Student: The target is a DUF1795 domain-containing protein from Methylobacterium. Its site mixes nonpolar side chains with charged and polar groups, so a binder has to cover greasy surface while finding partners for the groups it takes out of water. How does the starting minibinder meet it?

Target: MPMSRSSRGGLPILVTGMLLCGPASAGSPVQHYSNDRFGFSVDLPAELIAEPPPDNGDGQAFHAPDNTLRVTVSGLNNALDQTLTDFIASDRARCRHQPPDYLLERPDRIVFSCMTADGILYQKTIRSGRGTDTAFVSLRIRYPASEKARWQAAVVTASNTFRILASARER

Starting binder: MDEKVILKFLKALLETLEEQRNSVDKDVAASNVGPVYEDLIPEEYRKDFKEALKNVDFDKAIEILKEIISQ

The predicted pose of the binder on its target:
């Protein structure tokens, strides 16, 4: 007879009401961005402020209210028939040191992170499409090195959720 | 390099720059184009083209490409 469990049954409604805004910013709350033109999506901290969208619909820029984090997500059709390595070469060249502090290379994506003149850059670029109809989609996150511990969970969440949607793979 | 291949490249670069002029992050877009392709721009235009992209002046860079292509 597990009677004593009804105990403290007076669960504070406050707790439920607040829920949940729990301090775990890494797990929640997030905002979801989806781009119909290039067929990608990402989850970012809900506190980020979306900037005015570009007229051509290529992506979105966001910044933290205190300007300690800036995020851009964008796509570009591969009119120049570049390899993924060639496409990101200028971004990678912004690193103060080569090779970047972090580098992951796969046939369809590159992820790197490094110190630049403007702080830490974290970038993930994915090649989308097949044959002559390829595009690149990029997540770029920038923040001061002094803010790394604060933003690390958000960078991980954004990187893990930044993906090509199934409809884009069929196009 | 064959002139037809060079012309095809210049037209693709023009298309790319016209897209990037409206990019959500113009500084990054200019960075992605300029340094990679500067050697493929004809020598007499190269300095002005590099300077336009360094200044994030897509309209000038596009004007230069259109001039090259029209020849």
């Amino acid at each position: 007879m597990p009677m004593s469990r009804s105990s403290r049954g007076g669960l504070p409604i406050l707790v439920t009401g607040m829920l949940l805004c729990g301090p775990a910013s890494a797990g929640s709350p997030v905002q979801h961005y989806s781009n119909d033109r290039f067929g990608f999506s990402v989850d970012l901290p809900a506190e980020l402020i979306a900037e005015p969208p570009p007229d051509n619909g290529d992506g979105q820029a966001f910044h933290a209210p205190d300007n300690t984090l800036r995020v851009t997500v964008s796509g570009l059709n591969n009119a120049l028939d570049q390899t993924l390595t060639d496409f990101i070469a200028s971004d990678r060249a912004r690193c103060r040191h080569q090779p970047p502090d972090y580098l992951l290379e796969r046939p369809d994506r590159i992820v790197f992170s490094c110190m630049t003149a403007d702080g830490i850059l974290y970038q993930k670029t994915i090649r989308s499409g097949r044959g002559t109809d390829t595009a690149f989609v990029s997540l770029r996150i920038r923040y001061p090195a002094s803010e790394k511990a604060r933003w690390q969970a958000a960078v991980v969440t954004a990187s893990n959720t930044f993906r090509i949607l199934a409809s884009a793979r069929e196009r | 390099m064959d002139e037809k291949v060079i012309l095809k490249f210049l037209k693709a670069l023009l298309e790319t720059l016209e897209e990037q002029r409206n990019s959500v992050d113009k500084d990054v877009a200019a960075s992605n184009v300029g340094p990679v392709y500067e050697d493929l721009i004809p020598e007499e235009y190269r300095k002005d083209f590099k300077e336009a992209l360094k200044n994030v002046d897509f309209d000038k860079a596009i004007e230069i490409l259109k001039e090259i292509i029209s020849q």

Tutor: The binder's first helix lies along the target's L76, A79 and L80. The following loop crosses the target's strands to reach a helix, and the binder's second helix touches target L80 and Q82. All structures here, and all verdicts on binding, are computed rather than measured. Each mutant is compared with its parent, the best design so far.

Student: What does V24I do in the binder's loop?

Tutor: Predicted affinity decreases. V24 rests against target G59, Q60 and A61 and makes a backbone hydrogen bond to D58. The mutant cannot be placed reliably, so it is only an inference that one extra carbon crowds this spot.

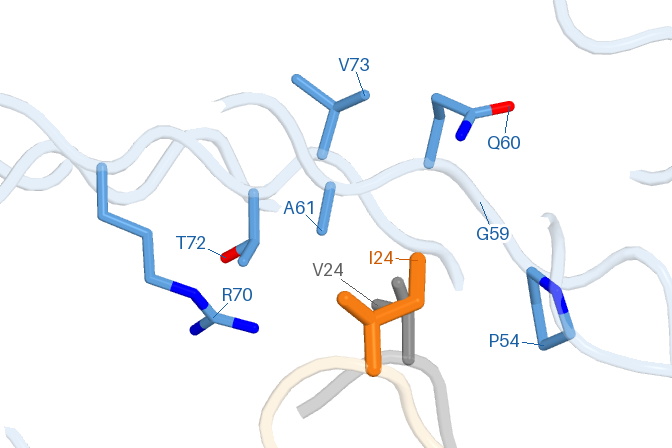
V24I, with the old side chain in gray, the new one in orange, and target residues including G59, Q60 and A61 in blue. Dashes in these pictures mark polar contacts in a single prediction; a bond that most other predictions lack is treated as absent in the text.

Student: And E19K, in the first helix?

Tutor: That mutant is far less likely to bind, by the model. E19 forms a salt bridge with target R37 and a backbone hydrogen bond to N56. No dependable structure emerges with lysine, which presumably turns attraction to the arginine into repulsion.

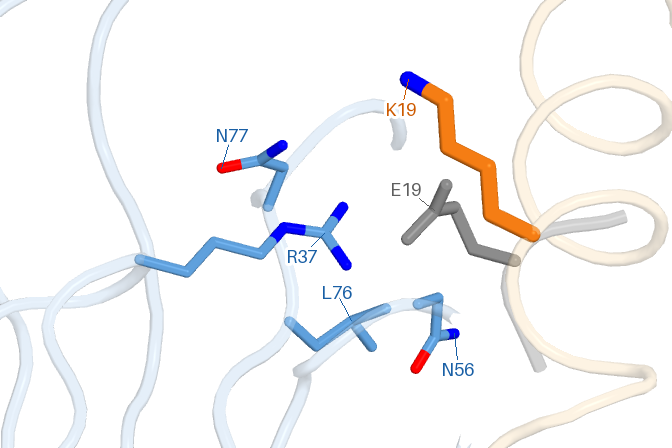
E19K beside target R37, N56 and L76.

Student: What about A12V, in the same helix?

Tutor: The predicted effect is strongly negative. A12 lies against target A79, and two alanines allow a close approach. Branched valine may prevent that, although the mutant's placement is uncertain.

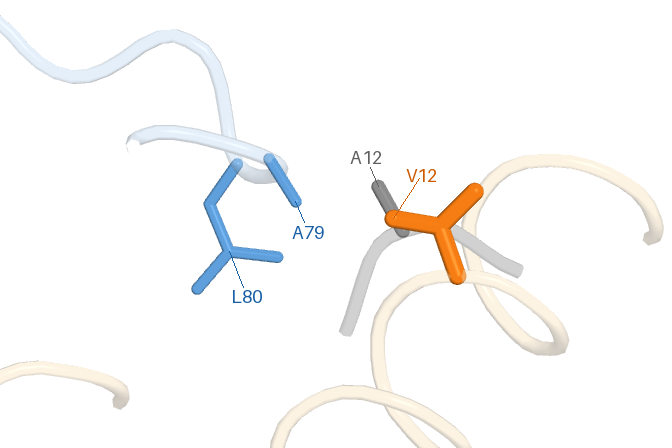
A12V with target A79 and L80.

Student: How does S23H fare in the loop?

Tutor: It is a poorer predicted binder. S23 only grazes target N56 and D58. Histidine settles against D58 and binder V24 gains contact with target T72, but binder A12 leaves target A79. The ring may buy local contact by shifting the helix.

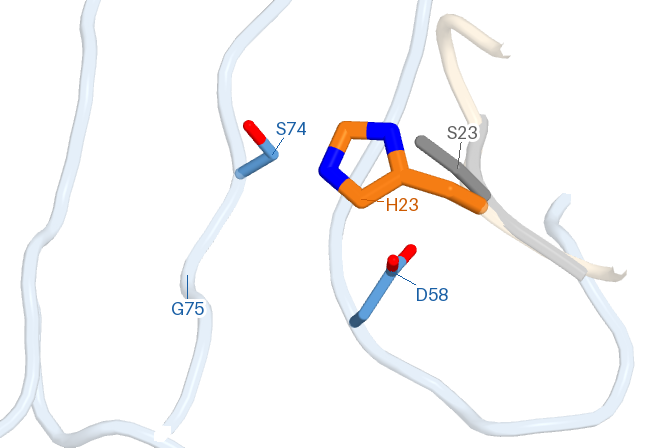
S23H near target D58, S74 and G75.

Student: What happens with A12S?

Tutor: It is inferior by the score, and its arrangement on the target is unresolved. Serine is small, but its hydroxyl probably suits target A79 less well than a plain methyl does.

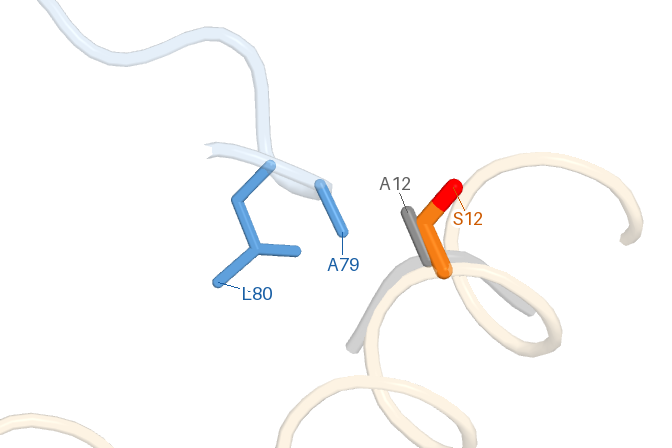
A12S with target A79 and L80.

Student: And F9Q, earlier in that helix?

Tutor: Predicted affinity is about the same, and the parent stays. F9 leans on target L80, which glutamine scarcely reaches. Elsewhere, binder D25 and S31 gain hydrogen bonds to target S74 and S90 respectively, and binder V33 meets L80, perhaps offsetting the loss.

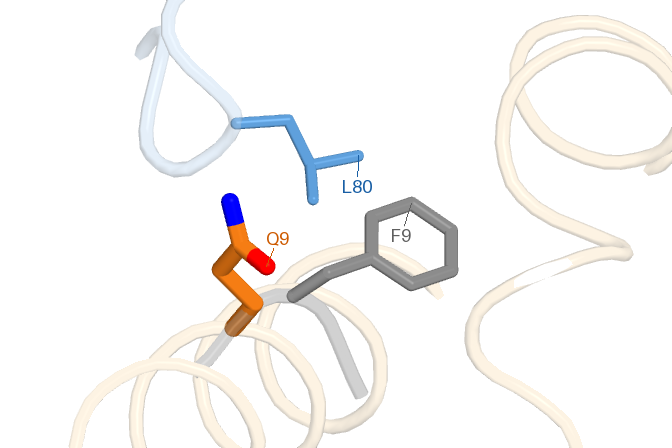
F9Q beside target L80.

Student: What does Q20W do, near the helix's end?

Tutor: It gives a much poorer predicted binder. Q20 lies against target L76. Tryptophan might seem a natural partner for leucine, but no credible complex emerges, and the rigid rings may be too large.

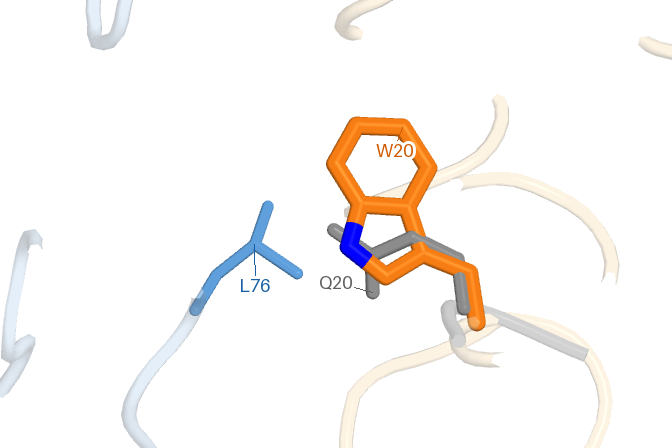
Q20W beside target L76.

Student: Back in the loop, what about V24Y?

Tutor: Predicted affinity decreases sharply, with no trustworthy placement. As with isoleucine, the likely explanation is that valine's seat on target G59, Q60 and A61 has little spare room.

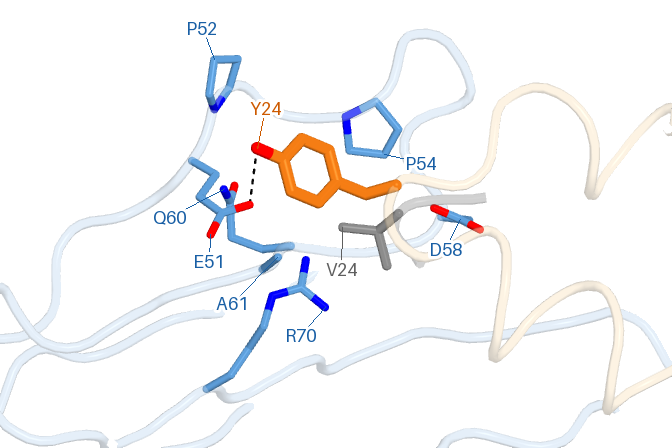
V24Y among target P54, D58, Q60 and A61.

Student: And N32L, further along?

Tutor: It is far inferior by the score. N32 only brushes target F87, S90, D91 and R140, and leucine's position cannot be established. Those faint contacts do not explain so large a drop, though a purely nonpolar side chain may suit these mostly polar neighbors badly.

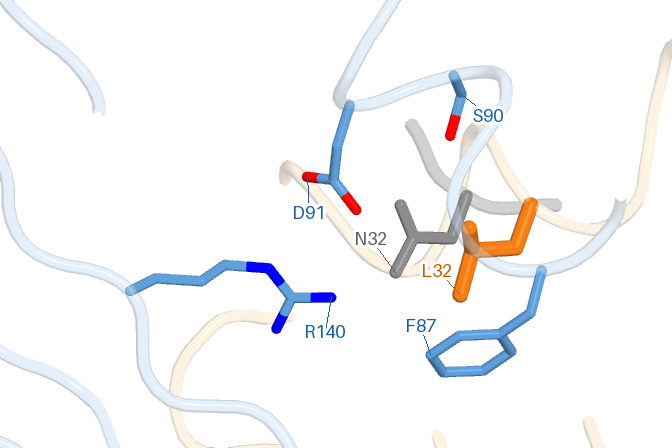
N32L near target F87, S90, D91 and R140.

Student: How does the loop change D25T fare?

Tutor: Predicted affinity increases, and this mutant becomes the parent. D25 contacts target T72 and forms a salt bridge with R142, whereas threonine only skims T72, S74 and R140. The gains lie elsewhere: binder E19 meets target L76, binder V24 meets T72, and binder V28 makes a backbone hydrogen bond to target R94. A neutral residue may let the loop settle in a way that outweighs the salt bridge.

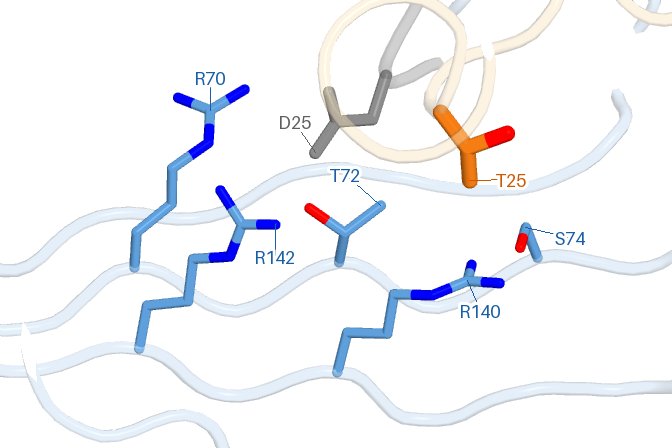
D25T with target T72, S74, R140 and R142.

Student: With T25 in place, what does V24L do?

Tutor: The model makes it much less likely to bind. Valine now nestles among target P54, D58, G59, Q60, A61 and T72. Leucine yields no reliable structure, and probably reaches too far for that space.

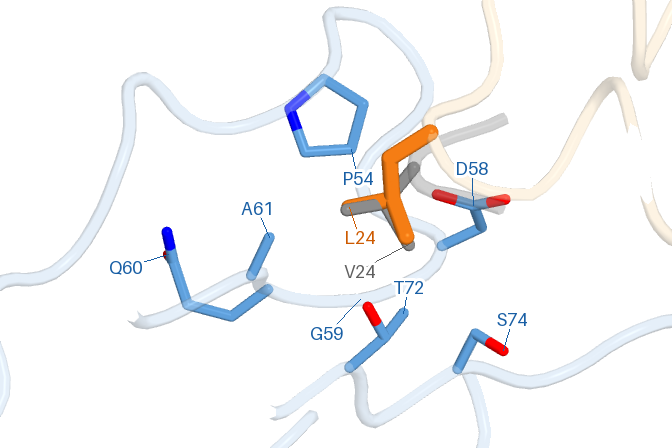
V24L among target P54, D58, A61 and T72.

Student: And A12V on this parent?

Tutor: The predicted effect is again strongly negative, and the placement again uncertain. The close approach to target A79 seems to need a small residue with either loop.

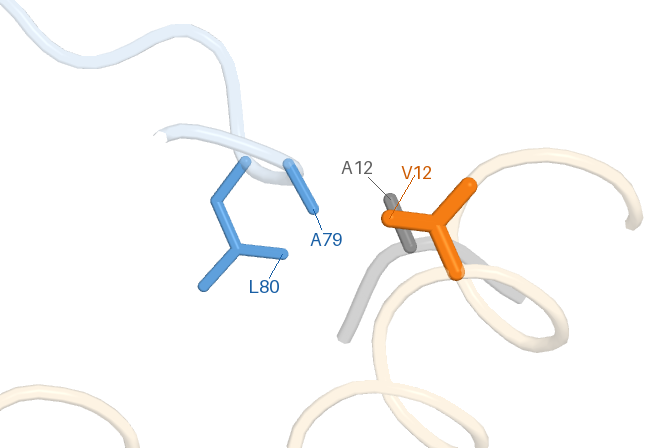
A12V beside target A79 and L80.

Student: What about N32Y?

Tutor: The predicted effect is roughly neutral, so the change is not kept. Asparagine's glancing contact with target S90 becomes a backbone hydrogen bond, while binder V28 loses its bond to target R94. The two may cancel.

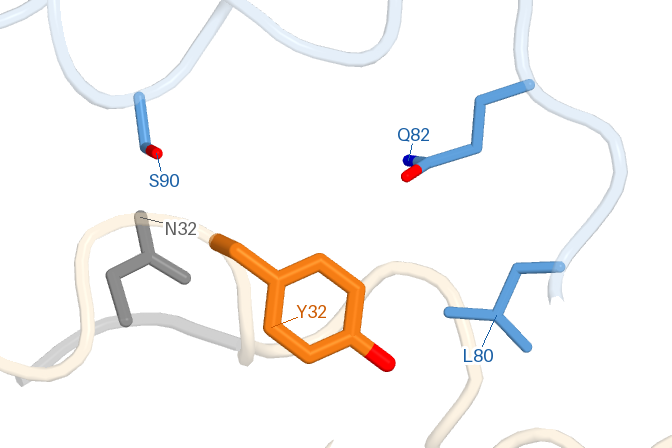
N32Y near target L80, Q82 and S90, with the old binder laid onto the new pose.

Student: What does A30G do, also in the loop?

Tutor: It gives a far better predicted binder and becomes the parent, keeping T25. A30 has no lasting target contact, but glycine makes a backbone hydrogen bond to target D91. Binder A29 gains a backbone bond to target R94, binder N32 bonds to target R140, and binder V33 meets target L80. Glycine can adopt backbone angles that are costly for other residues, which plausibly lets the whole loop fit more closely.

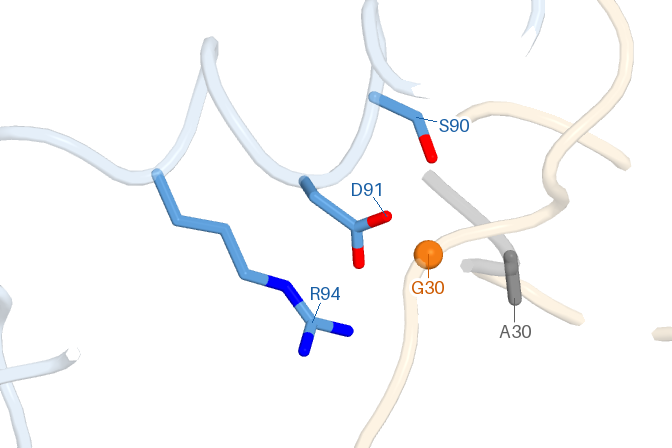
A30G near target S90, D91 and R94, with the old binder laid onto the new pose.

Student: How does N32S fare in that loop?

Tutor: Predicted affinity decreases. In this parent, N32 hydrogen-bonds to target D91, R140 and the backbone of F87. Serine keeps the backbone bonds to target Q82 and S90 and still rests on F87, but loses those side-chain bonds, probably because it is shorter and lacks the amide. Binder Y37 gains contact with Q82, apparently too little to compensate.

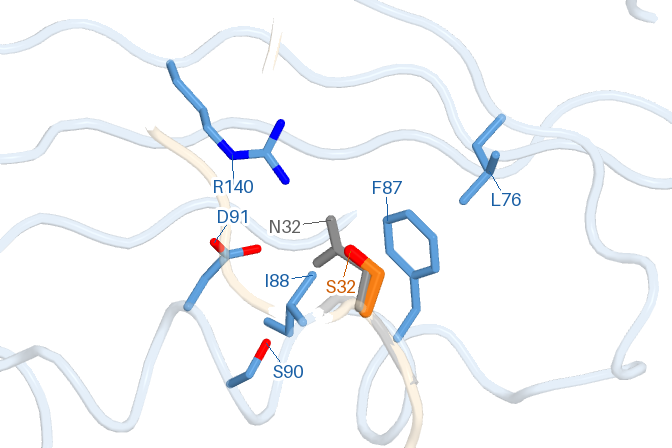
N32S with target F87, S90, D91 and R140.

Student: And G30I?

Tutor: It is inferior by the score. Isoleucine makes no stable contact, so the bond to target D91 goes. Binder V28 also loses its bond to target R142, and binder A29 leaves target R140. Binder E19 and Y37 gain contacts with target N56 and L80 respectively, but as with alanine, a side chain here seems to hinder the loop's fit.

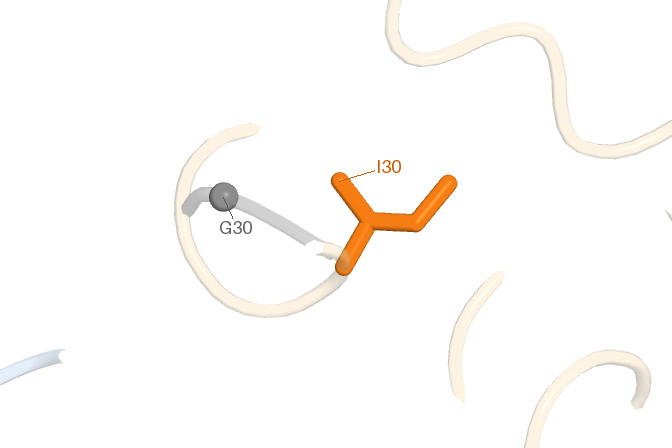
G30I, with the old binder laid onto the new pose and no target residue close enough to draw.

Student: What about V33L, late in the loop?

Tutor: The predicted effect is large and negative. V33 sits against target L80, whereas leucine only grazes L80, Q82 and D86, and binder G34 loses its backbone bond to Q82. The longer side chain may lift this stretch away.

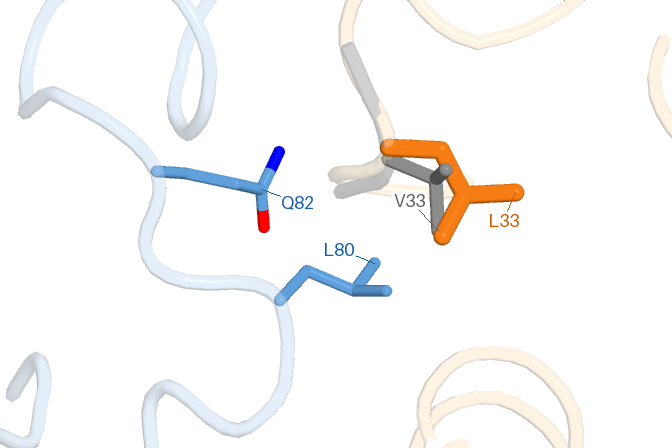
V33L beside target L80 and Q82.

Student: And the loop change A29L?

Tutor: That mutant is less likely to bind, by the model. Leucine still touches target R140 but loses alanine's backbone bond to R94. Binder V28 loses its bonds to target R94 and R142, and binder Q20 leaves target L76, although binder Y37 gains contact with target Q82. The added bulk probably displaces the loop.

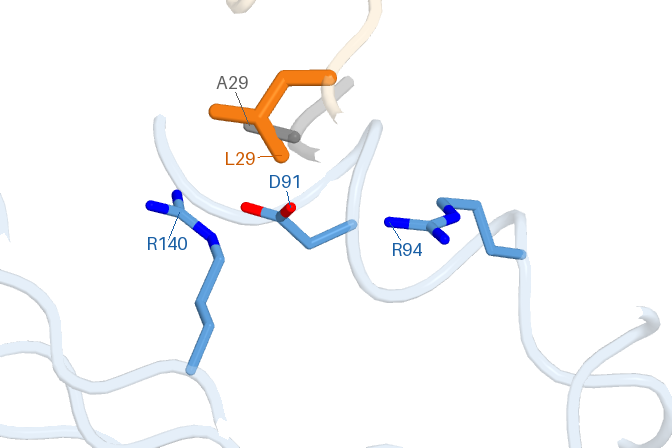
A29L with target D91, R94 and R140.

Student: Which design is best overall?

Tutor: The one carrying D25T and A30G, a far better predicted binder than the start, with a confidently modelled interface: MDEKVILKFLKALLETLEEQRNSVTKDVAGSNVGPVYEDLIPEEYRKDFKEALKNVDFDKAIEILKEIISQ

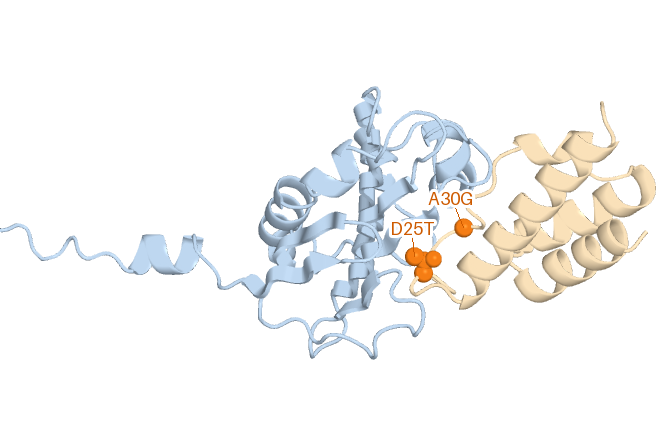
The final complex, with the target in pale blue, the binder in pale orange, and the changes D25T and A30G as orange spheres.

Student: What does this target want from a binder?

Tutor: The predictions favor a close-fitting loop whose backbone, from binder V28 to G34, hydrogen-bonds to target Q82, S90, D91, R94 and R142. That goes with threonine rather than aspartate at binder position 25, small alanine at 29, glycine at 30 and asparagine's amide at 32. Compact valines suit 24, on the target's strands, and 33, against target L80.

In the binder's first helix, they favor alanine at 12, a negative charge at 19 for target R37, and glutamine over tryptophan at 20. Binder F9, L13 and T16 cover target L80, though position 9 tolerates glutamine in the starting design. They disfavor reversing the charge at 19, placing leucine or serine at 32, and adding bulk at 12, 20, 23, 24, 29, 30 or 33.